The target is a GyrI-like small molecule binding domain-containing protein from Bhargavaea, and the sequence used here may be one domain of it.

Target sequence: MKLKTVNKQFRLVGVKGTGAFEEFGTLVPKAAQEVIVRSGGIESVAGKEIAVFEPKKSHDHLEGEFYVGLLVDVPLDKVPLGMTYMEVLGHYATARGTMEDLQGLHAALLKQTMESGFHINREEYIVEVYIPADTGEEVEIYLPILSQNTAG

The binder is an 89-residue helical minibinder with this starting sequence: SNEERREFQNKSANLFFFLTLLVTILEDLQEAVAEGEPEEIIQAMADDLESFKYEVEDLFAKAERVSDEFQDVADEVFEDVQDLVDEVR

Predicted complex (target, then binder):
């Protein structure tokens, strides 16, 4: 059992959403459709889409932010109406798999992170990158973690 | 369809986000206990953690499709949460 970790920066052009964390399952797909409608003329990196989620930090933190958009490789000064440019940098536990096995991928990543002794970093966004492929859509999951494997 | 696929992936992501938050809050209580926080703080944190666990349990129970593997990991977390809550009460 081997957890993969990485330091990575993401650049995206996306639609910002806000709302109750319990409503993200409804709000995020709506934002993803808005990205499709608004994003004409933007060339994503290899057709990749990205979702970025503010983690819930406490019981009393009821509403959060998310962004859904297109992965880009250069900063953009001009973006379509209703979209924004954003950079996200973090240290992550990560896994890649097929969209068909998304729940298995989520389960394995969380379990591997817990078993490895890394703590989840609730101050950083959770990132999912959606990758078109000839055989079907793939997904990379990036779970922010604290660096605790420093030799002491 | 594309819309159906996006709805499915975001419902799975929603379960994942709530479960990861539950793990984070569990870790908060573990740390608070280890650091010797005041009893009043520990009991408030345990109450919040248990309440949130029930919310996440309900979310998983109402979900249309949850794989056995995902449910198994969730159940492990729910058990860990309840064990700690019971320990500190």
């Amino acid at each position: 059992m081997k957890l993969k970790t990485v330091n990575k920066q993401f650049r995206l052009v996306g639609v910002k959403g806000t709302g109750a964390f319990e409503e993200f399952g409804t709000l995020v797909p709506k934002a993803a459709q808005e990205v499709i409608v608004r994003s004409g003329g933007i060339e994503s990196v290899a057709g990749k889409e990205i979702a970025v989620f503010e983690p819930k930090k406490s019981h009393d933190h009821l509403e959060g932010e998310f962004y859904v958009g297109l992965l880009v490789d250069v900063p953009l000064d001009k973006v379509p109406l209703g979209m924004t440019y954003m950079e996200v940098l973090g240290h992550y536990a990560t896994a890649r798999g097929t969209m068909e096995d998304l729940q298995g991928l989520h389960a394995a990543l969380l379990k591997q992170t817990m078993e490895s002794g890394f703590h989840i970093n609730r101050e950083e966004y959770i990132v999912e990158v959606y990758i078109p492929a000839d055989t079907g859509e793939e997904v990379e999951i990036y779970l922010p973690i604290l660096s605790q494997n420093t030799a002491g | 369809s594309n819309e159906e696929r996006r709805e499915f992936q975001n419902k799975s992501a929603n379960l994942f986000f709530f479960l990861t938050l539950l793990v984070t809050i569990l870790e908060d209580l573990q740390e608070a206990v280890a650091e010797g926080e005041p009893e009043e703080i520990i009991q408030a944190m345990a109450d919040d953690l248990e309440s949130f666990k029930y919310e996440v349990e309900d979310l998983f129970a109402k979900a249309e499709r949850v794989s056995d593997e995902f449910q198994d990991v969730a159940d492990e977390v729910f058990e860990d949460v309840q064990d700690l809550v019971d320990e500190v009460r």

The site combines hydrophobic target residues, including F21, V28, F53, L110 and I126, with polar and charged ones such as K56, Q103 and R122. Binder helix 1 supplies most of the contacts, supported by helices 2 and 3 and a loop. All structures and outcomes are computed predictions, with no experiment behind them. Each variant is built from, and compared with, the best design so far, called the parent sequence.

R5K changes a helix 1 arginine that rests against target M99 and forms a salt bridge with target E137. The change is predicted to be harmless. Lysine keeps the charge but holds no stable contact, and binder R6 loses target A32, which suggests that these interactions contribute little. The parent sequence stays, as it does whenever a variant only matches it.

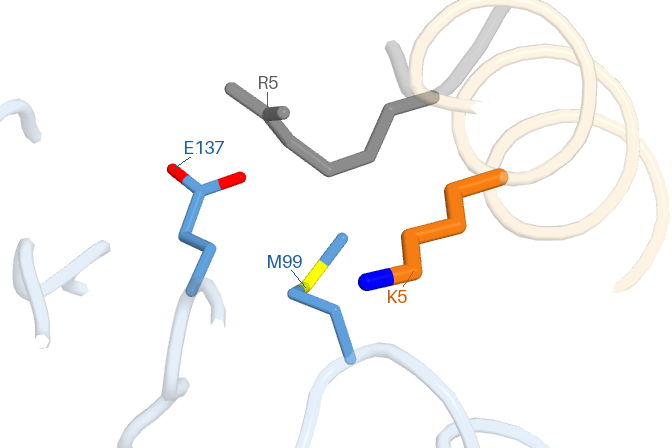
R5K beside target M99 and E137, with the old side chain in gray, the new one in orange and target residues in blue. Here and below, any dashes link polar atoms that lie close in one sampled model; some don't hold up in repeat predictions, and the text doesn't count them.

Next door, R6V replaces an arginine that touches target A32. The modelled interface is about as good as before. Valine meets target P29 instead, so one small contact may simply substitute for another.

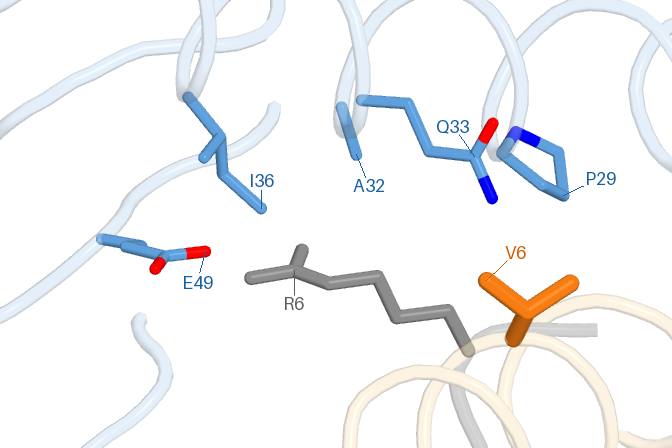
R6V with target P29, A32, I36 and E49.

In helix 3, E69N removes the charge from a glutamate that only grazes target G104 and A107. This is expected neither to help nor to hurt. Asparagine still brushes A107. Elsewhere, binder E27 and S67 gain hydrogen bonds while binder S12 loses its contacts, shifts that may offset one another.

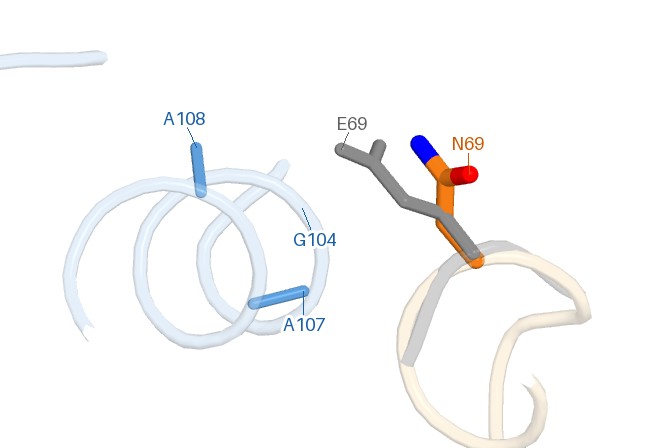
E69N near target G104, A107 and A108.

N10K puts a long, positive side chain in helix 1, where asparagine lies against target V28 and P29. The predicted effect is neutral. Lysine contacts target G25 instead, and binder N14 reaches target E22, apparently an even exchange.

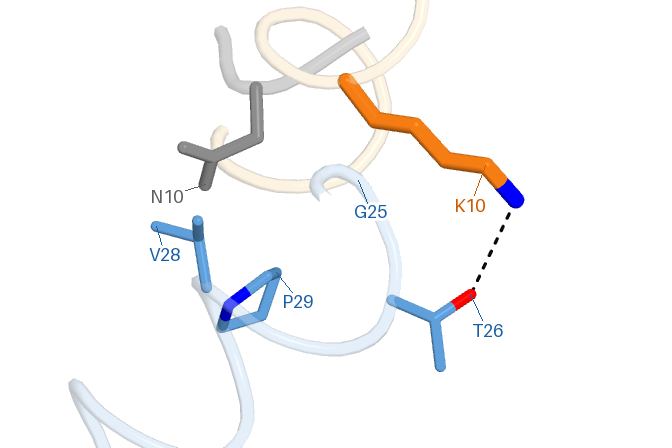
N10K with target G25, T26, V28 and P29.

Farther along helix 1, D28H replaces an aspartate that forms a salt bridge with target R122. The modelled interface deteriorates, and the change is dropped. Histidine still touches the arginine, but it is mostly uncharged and cannot supply a negative partner. Loss of the charge pair is the likely cost.

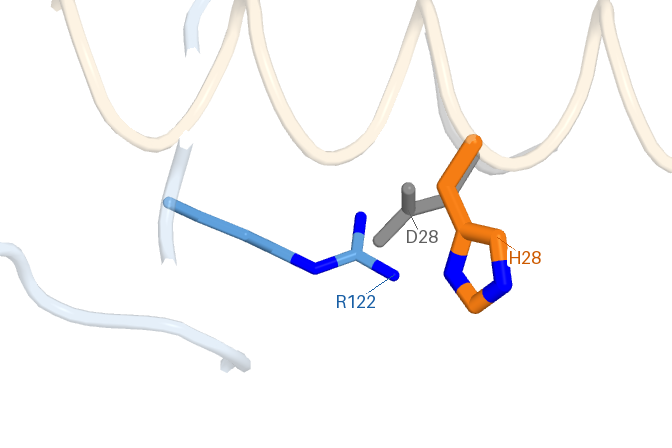
D28H beside target R122.

N10A shortens the asparagine next to target V28 and P29 to a methyl side chain. The modelled interface improves greatly, and this variant becomes the parent sequence. Alanine keeps the contact with V28, and new contacts appear along the helix: binder K11 meets target G25, binder A13 meets target F53, and binder R6 forms a salt bridge with target E137.

A plausible reading is that a small, nonpolar residue lets the helix settle against the target without burying a polar amide. Alanine also favors helical structure. Lysine suits helices too, yet gives no gain here, so size probably matters.

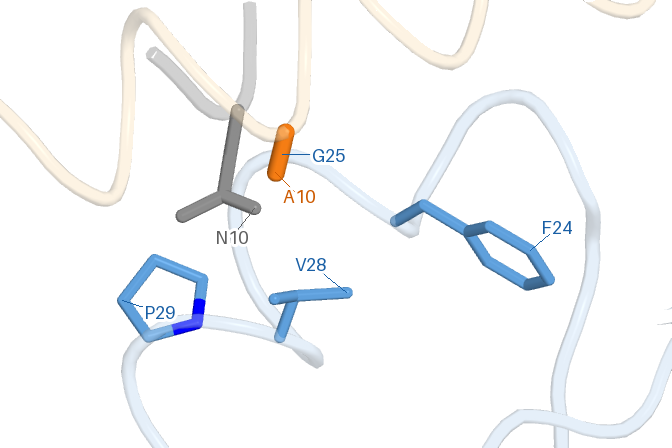
N10A with target F24, G25, V28 and P29.

With A10 in place, L21E introduces an acid where the binder's leucine lies along target loop residues K56, K57 and S58. The variant is predicted to do about as well as its parent. Glutamate retains K56 and K57 and forms a salt bridge with target R122, while binder D48 loses a hydrogen bond to target H59. The lost contacts, or the cost of taking water away from a charge, may cancel the new pairing.

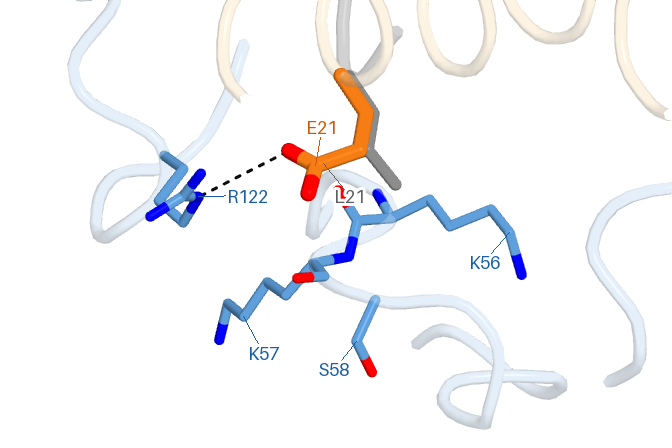
L21E with target K56, K57, S58 and R122.

R65Y alters a binder loop residue whose backbone hydrogen-bonds to target Q103. No benefit or penalty is predicted. The bond survives, as a backbone interaction often does when the side chain changes, and the tyrosine's added packing against Q103 seems to count for little.

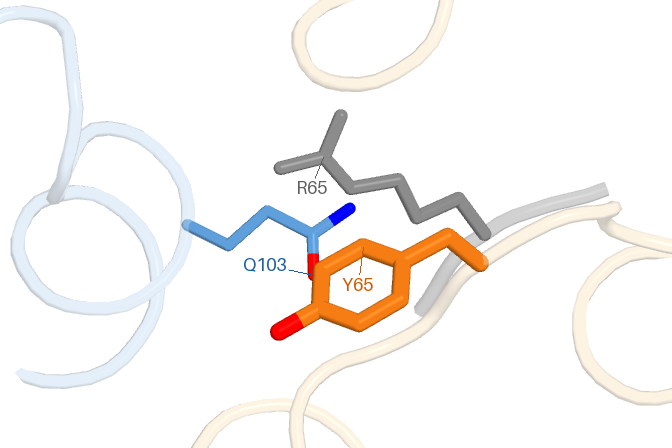
R65Y beside target Q103.

In the middle of helix 1, F17I exchanges an aromatic ring that contacts target F24, F53 and I126 for a smaller, branched side chain. The change is expected to help, and it joins N10A in the parent sequence. Isoleucine keeps F24 and F53 and adds target F21 and K56. Binder F16 takes over the contact with I126, and binder A10 reaches target P29.

The gain comes even though binder R6 loses its salt bridge to target E137 and binder Q9 its hydrogen bond to target Y130. Isoleucine probably fits the target's aromatic cluster better and lets its neighbors pack more closely.

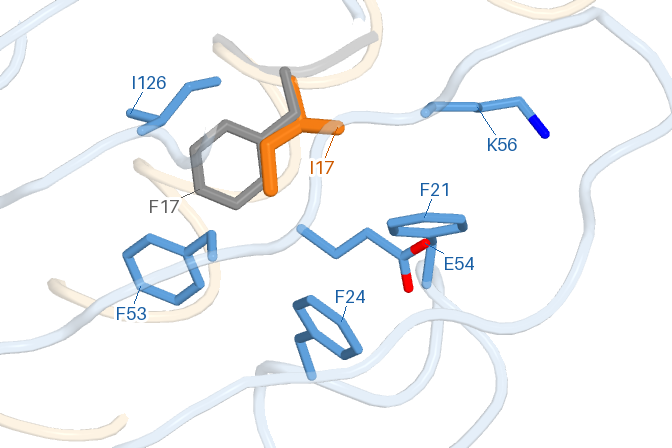
F17I among target F21, F24, F53, K56 and I126.

On this parent sequence, L19M swaps a helix 1 leucine touching target L110 for the more flexible methionine. The modelled interface holds level. Methionine also touches L110, which gains a contact with binder F16 and loses one with binder V23. The hydrophobic packing appears merely redistributed.

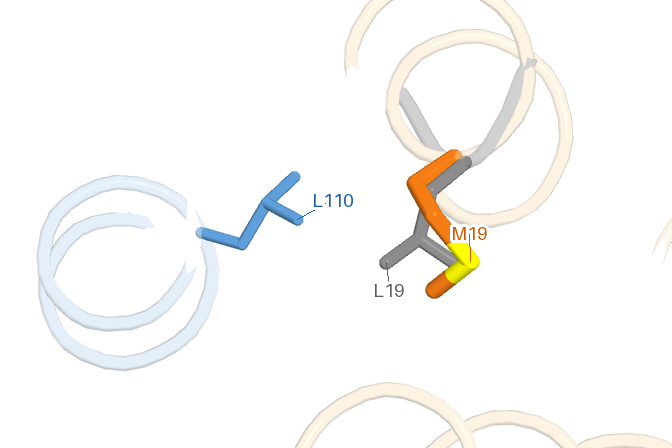
L19M beside target L110.

F8Q replaces a helix 1 phenylalanine that leans on target Q103. This is predicted to be harmless, although glutamine finds no lasting partner. Among several shifts nearby, binder S12 moves its hydrogen bond from target Q103 to target H106. A ring resting on a polar side chain probably contributes little in the first place.

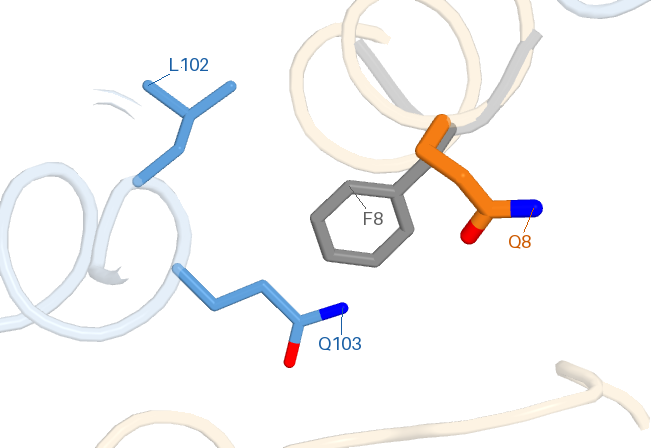
F8Q with target L102 and Q103.

In helix 2, F52L trims a phenylalanine that contacts target K56 and H59. Predicted interface quality stays much the same. Leucine keeps only H59, while binder E27 gains packing against target H119. The ring seems dispensable, perhaps because helix 1 also covers K56.

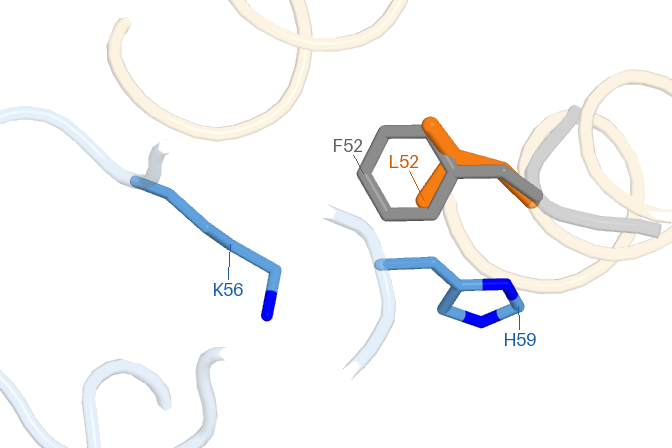
F52L with target K56 and H59.

R6H revisits an arginine that, in the current parent sequence, lies against target P29 and A32 and forms a salt bridge with target E49. The change is expected to make little difference. Histidine preserves both packing contacts and hydrogen-bonds to E49, so it plausibly does much the same job.

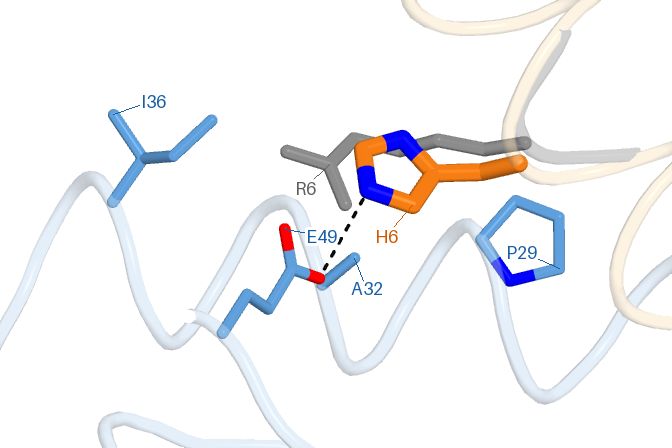
R6H with target P29, A32, I36 and E49.

V73L enlarges a helix 3 valine that sits against target A107 and K111. The modelled interface neither improves nor deteriorates. Leucine keeps both partners and reaches target L110, as does binder T20. These added contacts do not explain the level result.

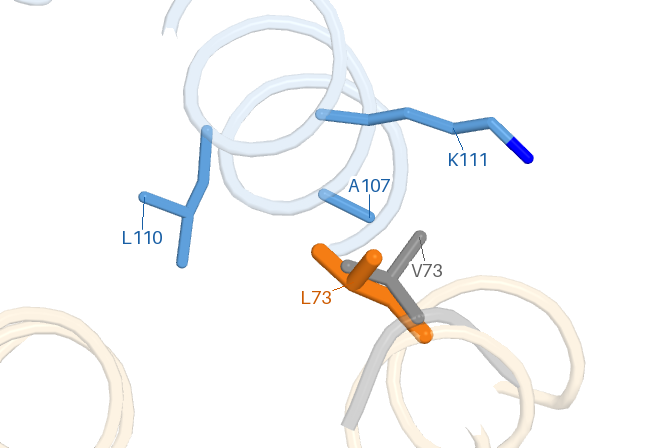
V73L with target A107, L110 and K111.

Back in helix 1, F18Q puts a polar amide in place of a ring touching target F21 and K56. The prediction is that this does no harm. Glutamine retains K56, and binder N14 now contacts F21, which may compensate for the missing ring.

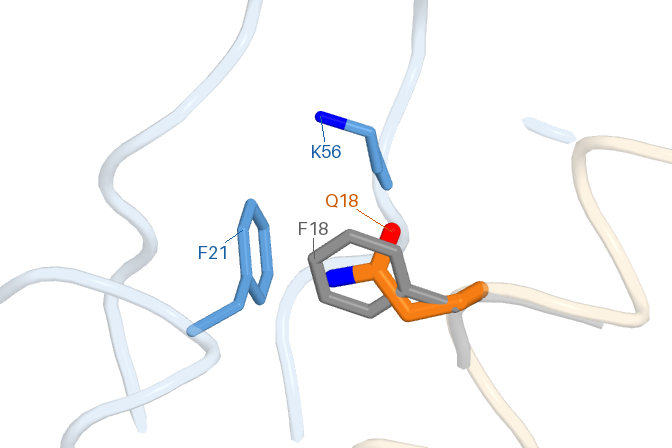
F18Q beside target F21 and K56.

F70N replaces a helix 3 phenylalanine that spans target Q103, H106 and A107. The variant comes out about even with its parent in the model. Asparagine touches only Q103 but forms a hydrogen bond with it, and binder S12 also packs there. These interactions may make up for the reduced coverage.

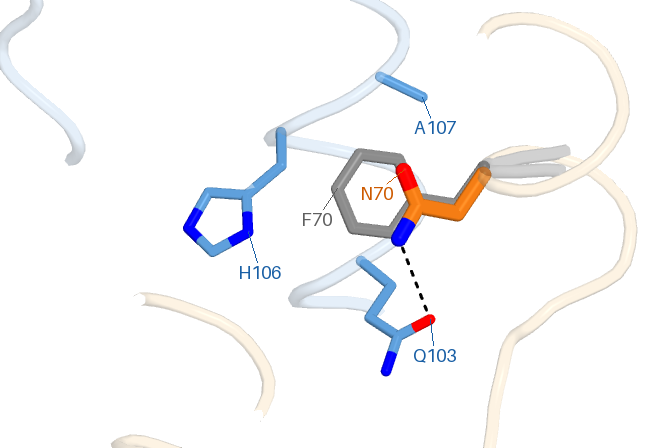
F70N with target Q103, H106 and A107.

S12T adds a methyl group to a helix 1 serine that touches target L102 and hydrogen-bonds to target Q103. The change is predicted to be neither helpful nor harmful. Threonine preserves both interactions and adds packing against target Q103 and H106. There seems to be room for the methyl group but little reward for it.

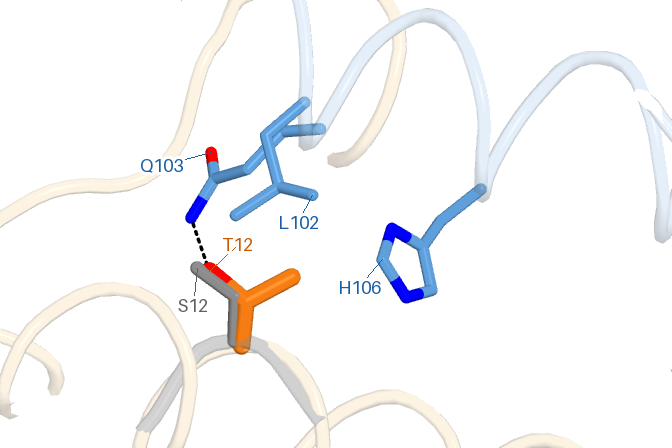
S12T with target L102, Q103 and H106.

The best design overall is N10A+F17I. Its interface is modelled with confidence and is predicted to be far better than that of the starting design.

Final sequence: SNEERREFQAKSANLFIFLTLLVTILEDLQEAVAEGEPEEIIQAMADDLESFKYEVEDLFAKAERVSDEFQDVADEVFEDVQDLVDEVR

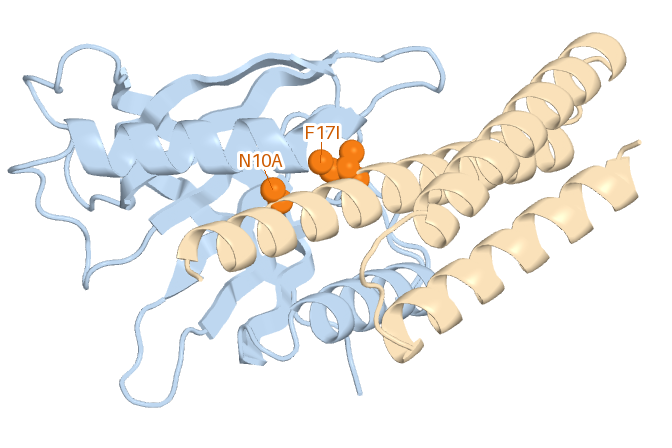
The final complex, with the target in pale blue, the binder in pale orange and the side chains of N10A+F17I as orange spheres.

Against this target, the predictions favor a closely fitting helix with a largely nonpolar face. The strongest preference is at binder position 10, facing target G25, V28 and P29, where small alanine does better than asparagine or lysine. At position 17, branched isoleucine is favored over phenylalanine against target F21, F24 and F53. At position 28, the predictions favor keeping an acid opposite target R122. Binder F16 and V23 also lie on hydrophobic target surface, although no variant tests them.

The surrounding positions are more permissive. Taken one at a time, the binder's rings at 8, 18, 52 and 70 and its arginines at 5, 6 and 65 can be replaced without predicted cost, while extra bulk at 12 or 73 or a new salt bridge from 21 brings no predicted gain. The predictions therefore favor attending to fit before adding contacts, and avoiding a larger polar residue at 10, a bulky ring at 17 and the loss of negative charge at 28.